The starting design was a 123-residue nanobody against diadenosine tetraphosphate hydrolase from Pseudomonas. Its CDR3 lay along a target strand and reached across to a helix. All structures and outcomes here reflect a model's prediction of the interface, not laboratory measurements.

Target: MGWELTVSVDSVIYPLSVVQRTAYALAQNLMIQIRQADNLIHLDAAPTLLAGGTGSVTSAQQARELILRSLNDFALRAQIQHETSGLRELLAAAALRGAGV

Starting nanobody: QVQLQESGGGLVQPGGSLRLSCAASGDIDRINTVGWYRQAPGHQRELVAVKRSDGGTKYTESVKGRFTISRDNARKMVYLQMNSLKPEDTAVYYCNARRPGLVGGIEITEGYWGQGTQVTVSS

The two are predicted to dock like this:
């Protein structure tokens, strides 16, 4: 049997899109199922059954490190995208005005 | 880094008794919950007994009064005493240990399972 790990995050801080990207990025390393309950999102992680997977995770501690690192990376990326969205809209609007002139 | 090994399963007649043992090794100091689960063929794994570090216990209704969970911290053992066994108790029994934690404001629960030990109650 071995190990399993449940990581529970606040969906306001770690939206479902961040959690989904995390699970997708780690699909070759871990089996991850996502559950939502109230304001929490749960990542239920277990060892992968994929044959020939290099970088297989063999401990709950390794899984914890990978999941937390990926969650924080994707959360930061999402925050940067949000903070720069106004600039992208301004640049897109300028490009459309130039093309329509 | 917690390893669990069950033993003590076997074949027993109805009304008999068995004592299951679970040897724990590795980083067990932070284990706050131990338990026994069972899985019969064609069924989902179900809780049998759980014991928290505060001493609280919980049993599934079908085993109350017949089964007793205990923990020996000095010997790093978890036990399940099974008395008045019935054919319905036939299953693979699994030891479980859980370690809750909080890392950077995120709740994390680690769970560990043994390989299981077969208990067969047959007349």
């Amino acid at each position: 049997m071995g190990w399993e790990l449940t990581v529970s995050v606040d969906s306001v801080i770690y939206p479902l899109s961040v959690v989904q990207r995390t699970a997708y990025a780690l699909a070759q390393n871990l089996m991850i199922q996502i559950r939502q309950a109230d304001n929490l999102i749960h990542l239920d992680a277990a060892p992968t059954l994929l044959a020939g997977g290099t970088g297989s995770v063999t401990s709950a501690q390794q899984a914890r490190e990978l999941i937390l690192r990926s969650l924080n990376d994707f959360a930061l990326r999402a925050q940067i995208q949000h903070e720069t969205s106004g600039l992208r809209e301004l640049l897109a609007a300028a490009a459309l005005r130039g093309a329509g002139v | 880094q917690v390893q669990l090994q069950e033993s003590g399963g076997g074949l027993v007649q109805p009304g008999g008794s068995l004592r299951l043992s679970c040897a724990a090794s590795g980083d067990i100091d932070r284990i706050n919950t131990v338990g026994w689960y069972r899985q019969a063929p064609g069924h989902q794994r179900e809780l049998v007994a759980v014991k928290r570090s505060d001493g609280g216990t919980k049993y599934t209704e079908s085993v109350k009064g017949r089964f007793t969970i205990s923990r020996d911290n000095a010997r790093k053992m978890v036990y399940l005493q099974m008395n008045s066994l019935k054919p319905e108790d036939t299953a693979v029994y699994y030891c479980n240990a859980r370690r809750p934690g909080l890392v950077g404001g995120i709740e994390i629960t680690e769970g560990y399972w043994g390989q299981g030990t077969q208990v067969t109650v047959s007349s």

Numbering is sequential along each chain, not an antibody scheme. Binder Glu107, Thr109, Gly111 and framework Trp113 made backbone hydrogen bonds with target Ser8, Thr6, Glu4 and Gly2, respectively. Binder Arg98 formed a salt bridge with target Glu4, as did binder Glu110 with target Arg64. The nanobody's Val103, Ile106, Ile108 and Tyr112 added packing. Each design was compared with the parent sequence, meaning the best so far.

## Design 1: position 110

Tyrosine in place of Glu110 had a neutral predicted effect. It still packed against target Leu5 and Ala60, but a hydrogen bond replaced the salt bridge to Arg64. Binder Ile108 and Tyr112 lost some helix contacts, and the replacement was not kept.

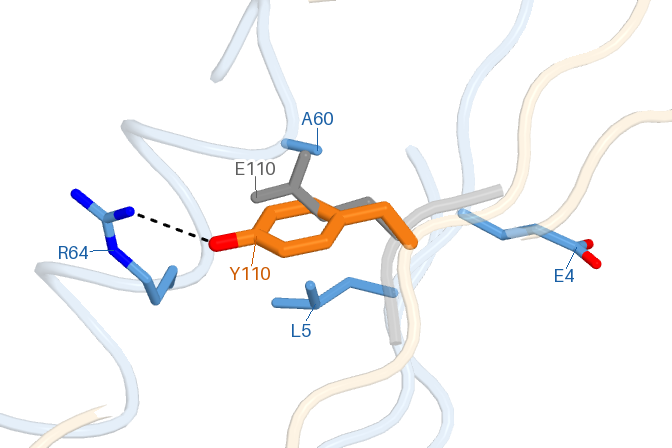
Tyrosine (orange) in place of Glu110 (gray), with target Glu4, Leu5, Ala60 and Arg64 (blue). Here and below, any dashes link polar atoms that lie close in one sampled model; some don't hold up in repeat predictions, and the text doesn't count them.

## Design 2: position 112

Leucine in place of Tyr112 was predicted to destabilize the complex. The tyrosine had rested against target Trp3 and Ala60, whereas leucine only grazed Gly2, probably lacking the ring's reach and flat surface.

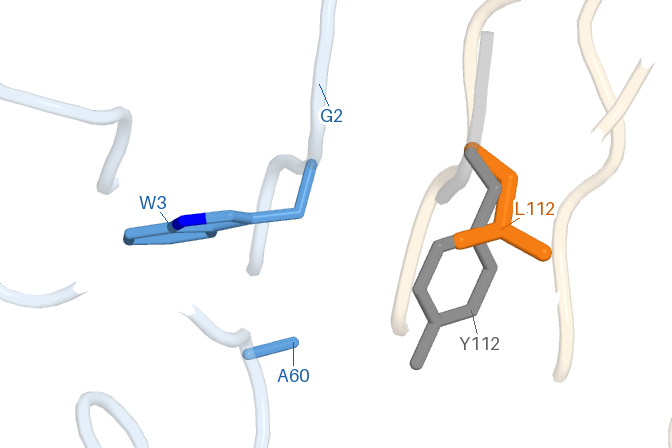
Leucine in place of Tyr112, with target Gly2, Trp3 and Ala60.

## Design 3: position 101

Phenylalanine in place of Gly101 was superior by the score. Glycine had made no lasting contact, while the ring lay against target Arg64, a partner that suits aromatics through stacking and cation–π attraction. That gain apparently outweighed binder Ile108 losing target Leu5 and Leu68. This became the parent sequence.

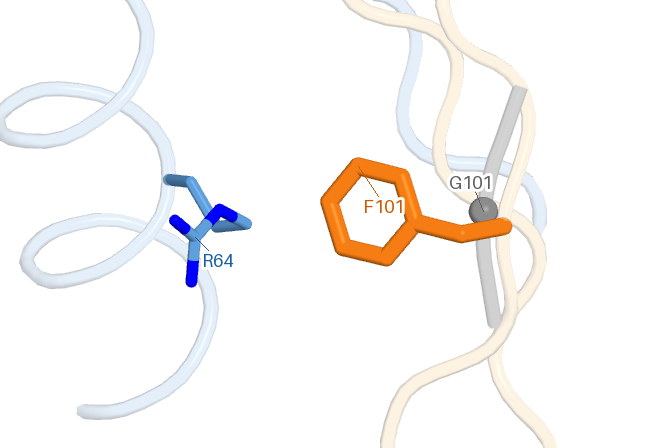
Phenylalanine in place of Gly101, with target Arg64.

## Design 4: position 110

With tyrosine in place of Glu110, now alongside Phe101, the predicted effect was strongly negative. The salt bridge to target Arg64 again became a hydrogen bond. Binder Ile108 regained target Leu5, but this time binder Arg98 also lost its bridge to Glu4. Losing both charge pairs may explain the contrast with design 1.

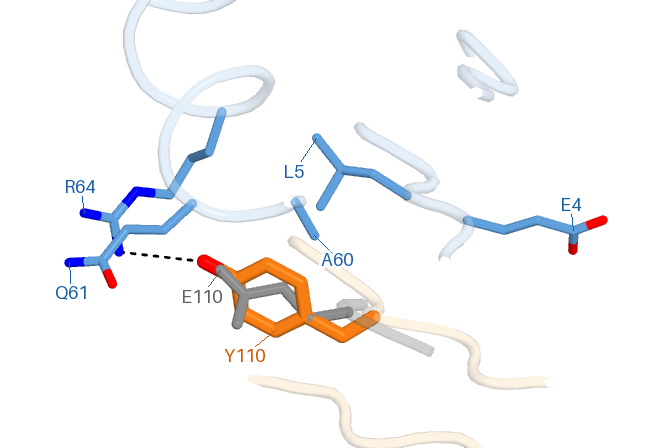
Tyrosine in place of Glu110, with target Glu4, Leu5, Ala60 and Arg64.

## Design 5: positions 106, 109 and 110

Methionine in place of Ile106, tryptophan in place of Thr109 and aspartate in place of Glu110 were together far inferior by the score. The model could not place the binder reliably, so neither new contacts nor a single cause could be identified.

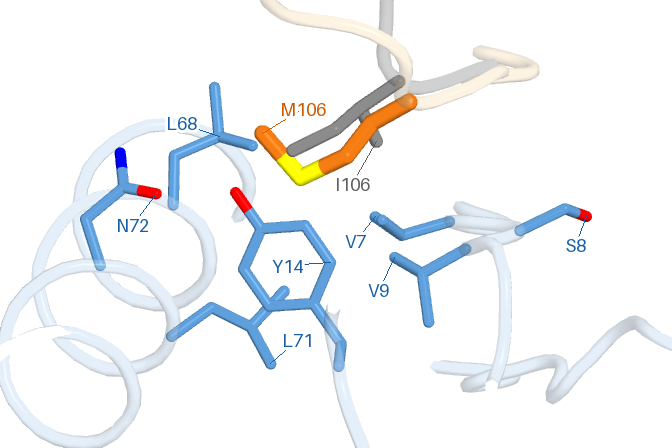
Methionine in place of Ile106, with target Val9, Tyr14 and Leu68.

## Design 6: position 111

Serine in place of Gly111 left the score essentially unchanged. The backbone bond to target Glu4 survived, although Glu4 lost its salt bridge with binder Arg98 and its packing with Trp113. Binder Ile108 regained target Leu68, perhaps compensating. Glycine stayed.

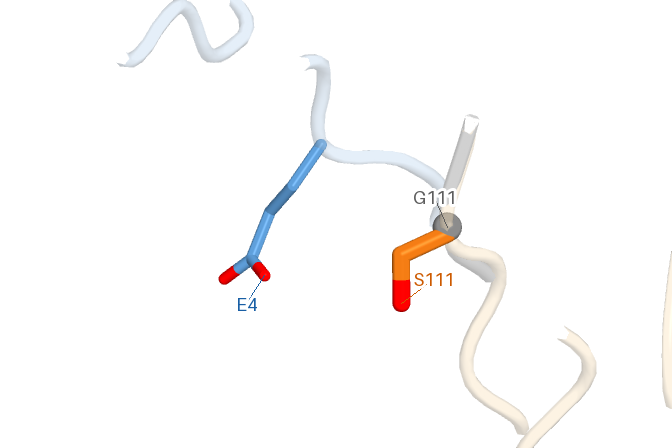
Serine in place of Gly111, with target Glu4.

## Design 7: position 109

For histidine in place of Thr109, the predicted effect was negative. The backbone bond to target Thr6 persisted and binder Gln1 gained a hydrogen bond to target Gln61, so contacts did not explain the decline. Possibly threonine's β-branched side chain better supported the strand shape.

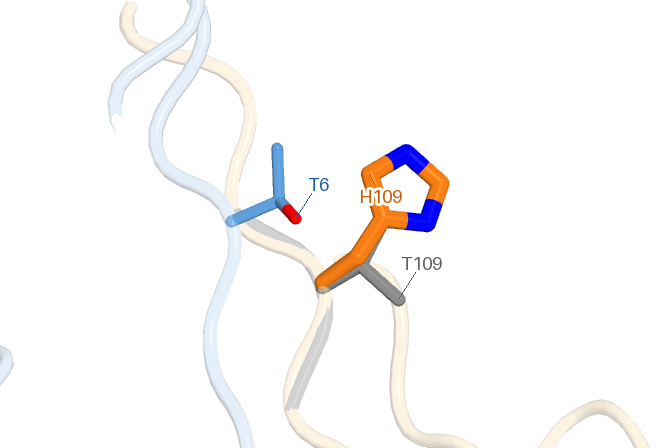
Histidine in place of Thr109, with target Thr6.

## Design 8: position 106

Tyrosine in place of Ile106 was predicted to destabilize the complex severely, and no dependable pose emerged. Isoleucine had nestled against target Val9, Tyr14 and Leu68, a hydrophobic patch that may not accommodate a long ring with a polar tip.

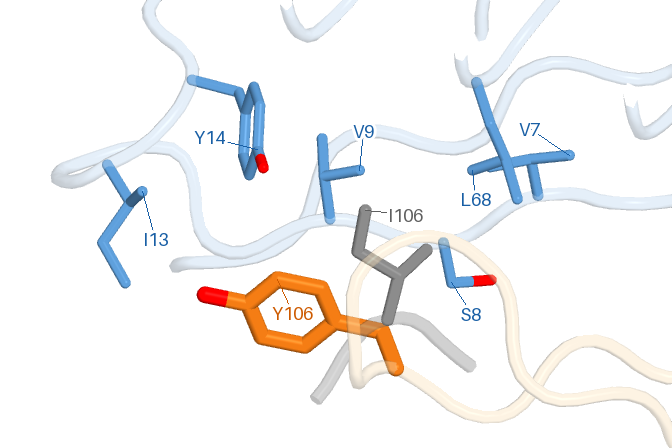
Tyrosine in place of Ile106, laid onto the earlier pose, with target Val9, Tyr14 and Leu68.

## Design 9: positions 101, 106 and 109

Arginine in place of Phe101, valine in place of Ile106 and arginine in place of Thr109 had a strongly negative predicted effect. The binder sat differently: Arg109 bonded to the backbone of target Ser8 instead of Thr6, and Val106 left the hydrophobic patch for target Ile13. Binder Arg101 brought a positive charge close to target Arg64. Repulsion and the shifted strand pairing could both have contributed.

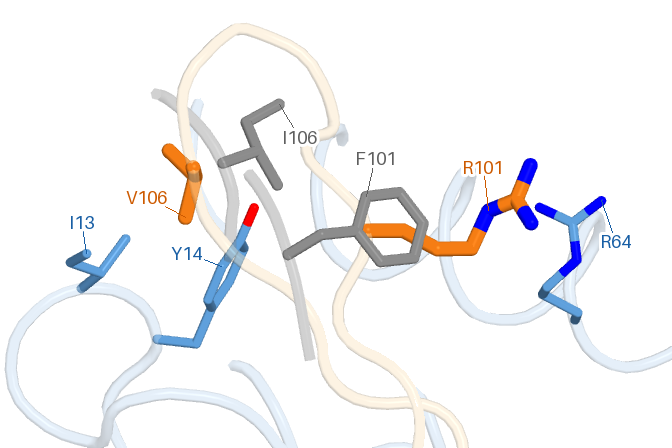
Valine in place of Ile106 and arginine in place of Phe101, with the old binder laid onto the new pose near target Ile13, Tyr14 and Arg64.

## Design 10: position 110

By the score, phenylalanine in place of Glu110 was far inferior. The binder's placement became uncertain. Phenylalanine can offer target Arg64 neither glutamate's charge nor tyrosine's hydroxyl, suggesting that this position needed a polar partner for it.

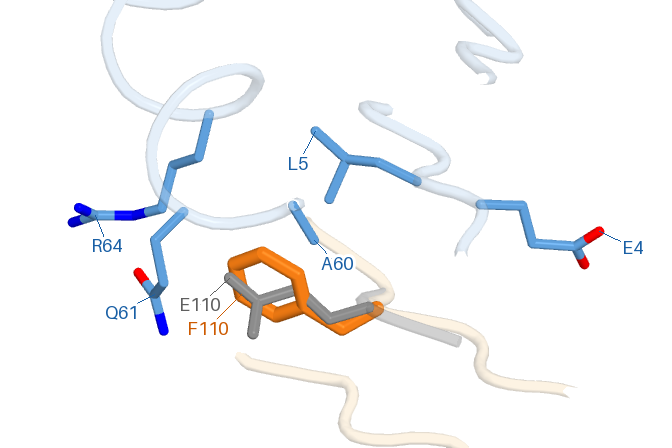
Phenylalanine in place of Glu110, with target Leu5, Ala60 and Arg64.

## Design 11: positions 28, 98 and 100

Threonine in place of Ile28, lysine in place of Arg98 and serine in place of Pro100 were predicted to leave stability about the same. Binder positions 28 and 100 had no consistent target contact before or after. Lys98 only brushed target Glu4, giving up the salt bridge, while binder Ile108 regained target Leu68. None was carried forward.

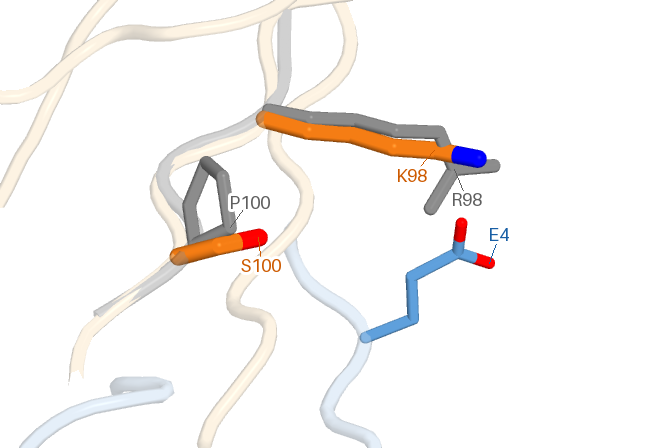
Lysine in place of Arg98 and serine in place of Pro100, with target Glu4.

## Design 12: positions 98, 108 and 110

Combining lysine in place of Arg98, valine in place of Ile108 and tyrosine in place of Glu110 was predicted to destabilize the complex. Val108 kept target Val7 and Arg64 and added Leu5. However, Lys98 scarcely reached target Glu4, Tyr110 only hydrogen-bonded where glutamate had bridged to Arg64, and binder Trp113 lost its backbone bond to target Gly2. As in design 4, the missing charge pairs were a plausible cause.

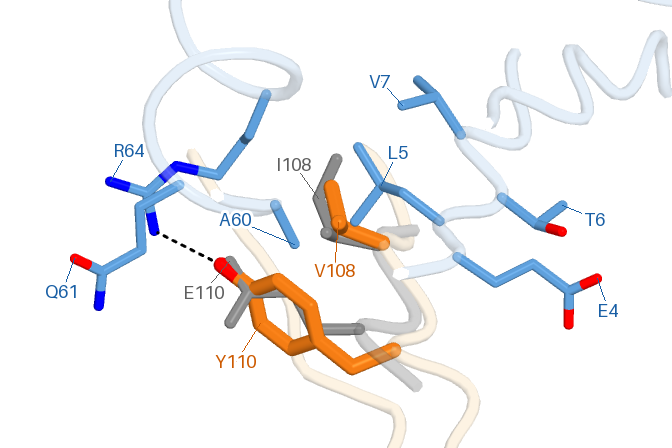
Tyrosine in place of Glu110 and valine in place of Ile108, with target Leu5, Val7, Ala60 and Arg64.

## Design 13: position 96

The predicted effect of serine in place of Asn96 was negligible. Asparagine had only skimmed target Glu4 and serine made no regular contact, so little seemed to be at stake. Asparagine stayed.

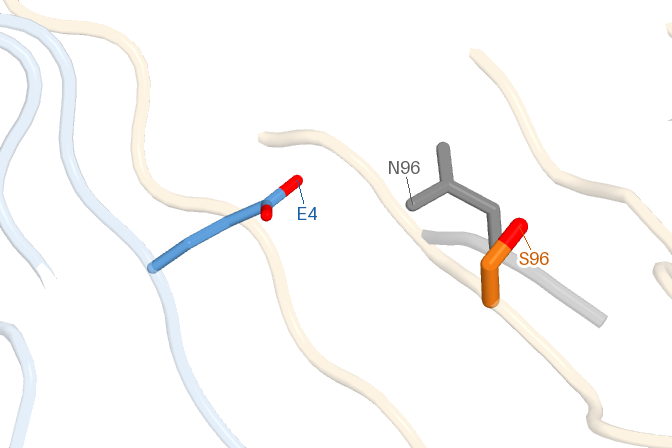
Serine in place of Asn96, with target Glu4.

## Design 14: position 103

Lysine in place of Val103 came out about level by the score. It preserved packing against target Leu68 and added a salt bridge to Glu65, but also approached positively charged Arg64, while binder Ile108 lost target Val7. These effects may have cancelled, and the parent sequence stood.

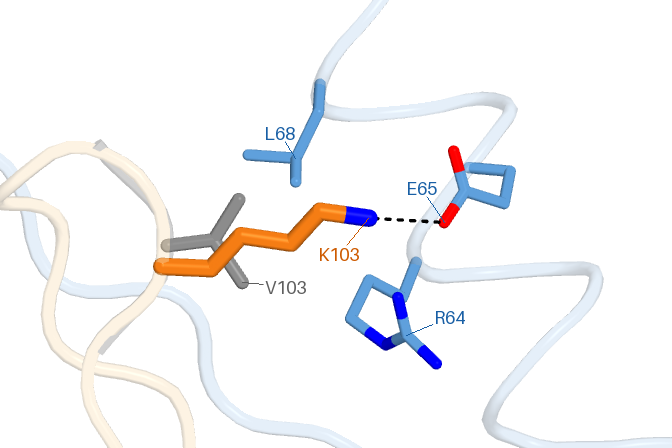
Lysine in place of Val103, with target Arg64, Glu65 and Leu68.

## Design 15: positions 98, 106 and 110

Tyrosine in place of Arg98, valine in place of Ile106 and tyrosine in place of Glu110 were predicted to destabilize the complex greatly. There was no trustworthy pose to inspect. The set removed the binder's charged partners for target Glu4 and Arg64 and shortened a hydrophobic anchor, but the individual costs could not be separated.

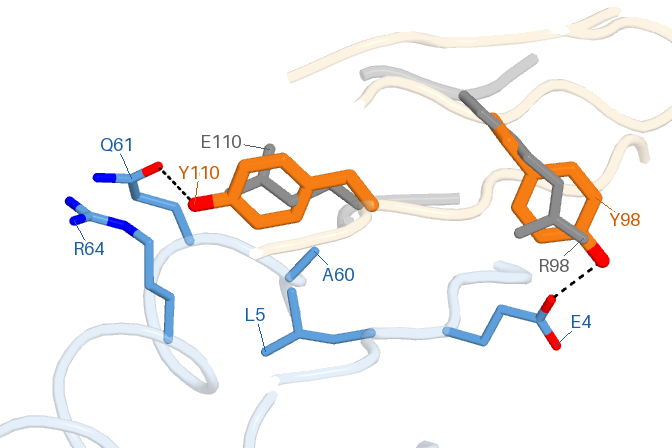
Tyrosines in place of Glu110 and Arg98, with target Glu4, Leu5, Ala60 and Arg64.

## Design 16: positions 103, 105 and 109

Isoleucine in place of Val103, threonine in place of Gly105 and valine in place of Thr109 had a positive predicted effect. Ile103 only lightly met target Arg64 and Leu68, where valine had packed against Leu68. Thr105 newly grazed target Ser8 and Ile13, and Val109 kept the backbone bond to Thr6. These contacts hardly explained the gain. Added β-branching may have steadied the loop, but no replacement was tested alone. All three entered the parent sequence.

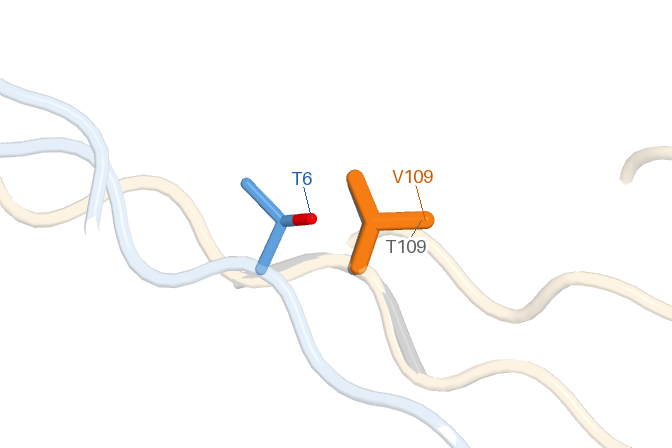
Valine in place of Thr109, with target Thr6.

## Design 17: position 98

Glycine in place of Arg98 was inferior by the score. The salt bridge to target Glu4 vanished with nothing replacing it. Since designs 6 and 11 had tolerated losing that bridge, glycine's flexibility may also have mattered.

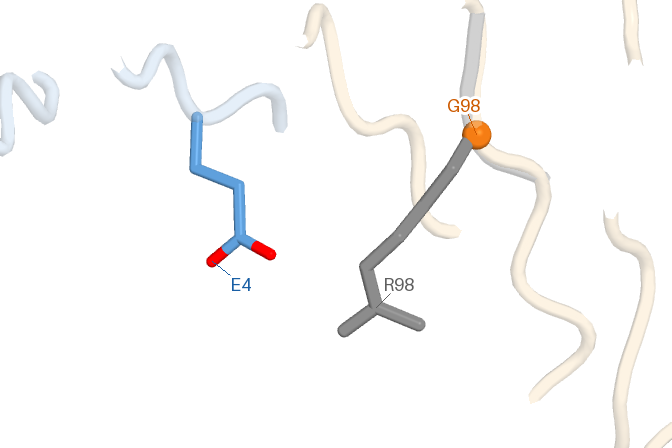
Glycine in place of Arg98, with target Glu4.

## What the predictions favor

Design 16, carrying Phe101, Ile103, Thr105 and Val109, was the best overall. It was far superior to the starting design by the score, although its predicted interface was only moderately confident.

Final nanobody: QVQLQESGGGLVQPGGSLRLSCAASGDIDRINTVGWYRQAPGHQRELVAVKRSDGGTKYTESVKGRFTISRDNARKMVYLQMNSLKPEDTAVYYCNARRPFLIGTIEIVEGYWGQGTQVTVSS

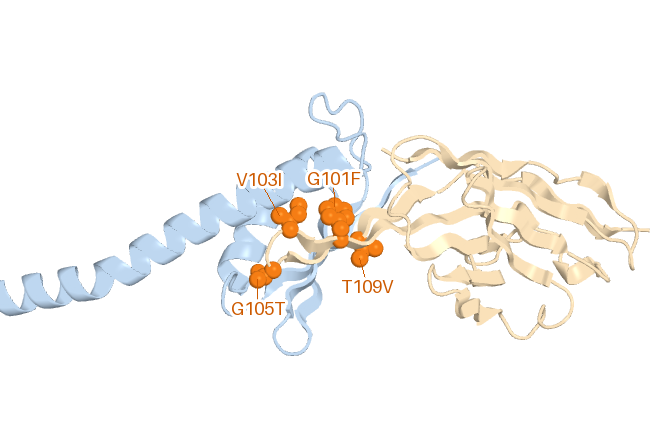
The final complex, with the target pale blue, the binder pale orange and the changed side chains as orange spheres.

The predictions favored a binder whose positions 107, 109, 111 and 113 paired with the target's backbone from Ser8 to Gly2, with a compact β-branched residue at 109. Around that strand, they favored Ile106 against target Val9, Tyr14 and Leu68, an aliphatic residue at 108 against Val7, and Tyr112 against Ala60. Target Arg64 was best served by binder Glu110's negative charge together with Phe101's ring, and target Glu4 by binder Arg98.

The changes to avoid were aromatics at 110 once Phe101 was present, tyrosine at 106, histidine at 109, leucine at 112, glycine at 98, and giving up both salt bridges together. Extra positive charge near target Arg64 brought no predicted gain, and the final binder's Arg99 already sat close to it.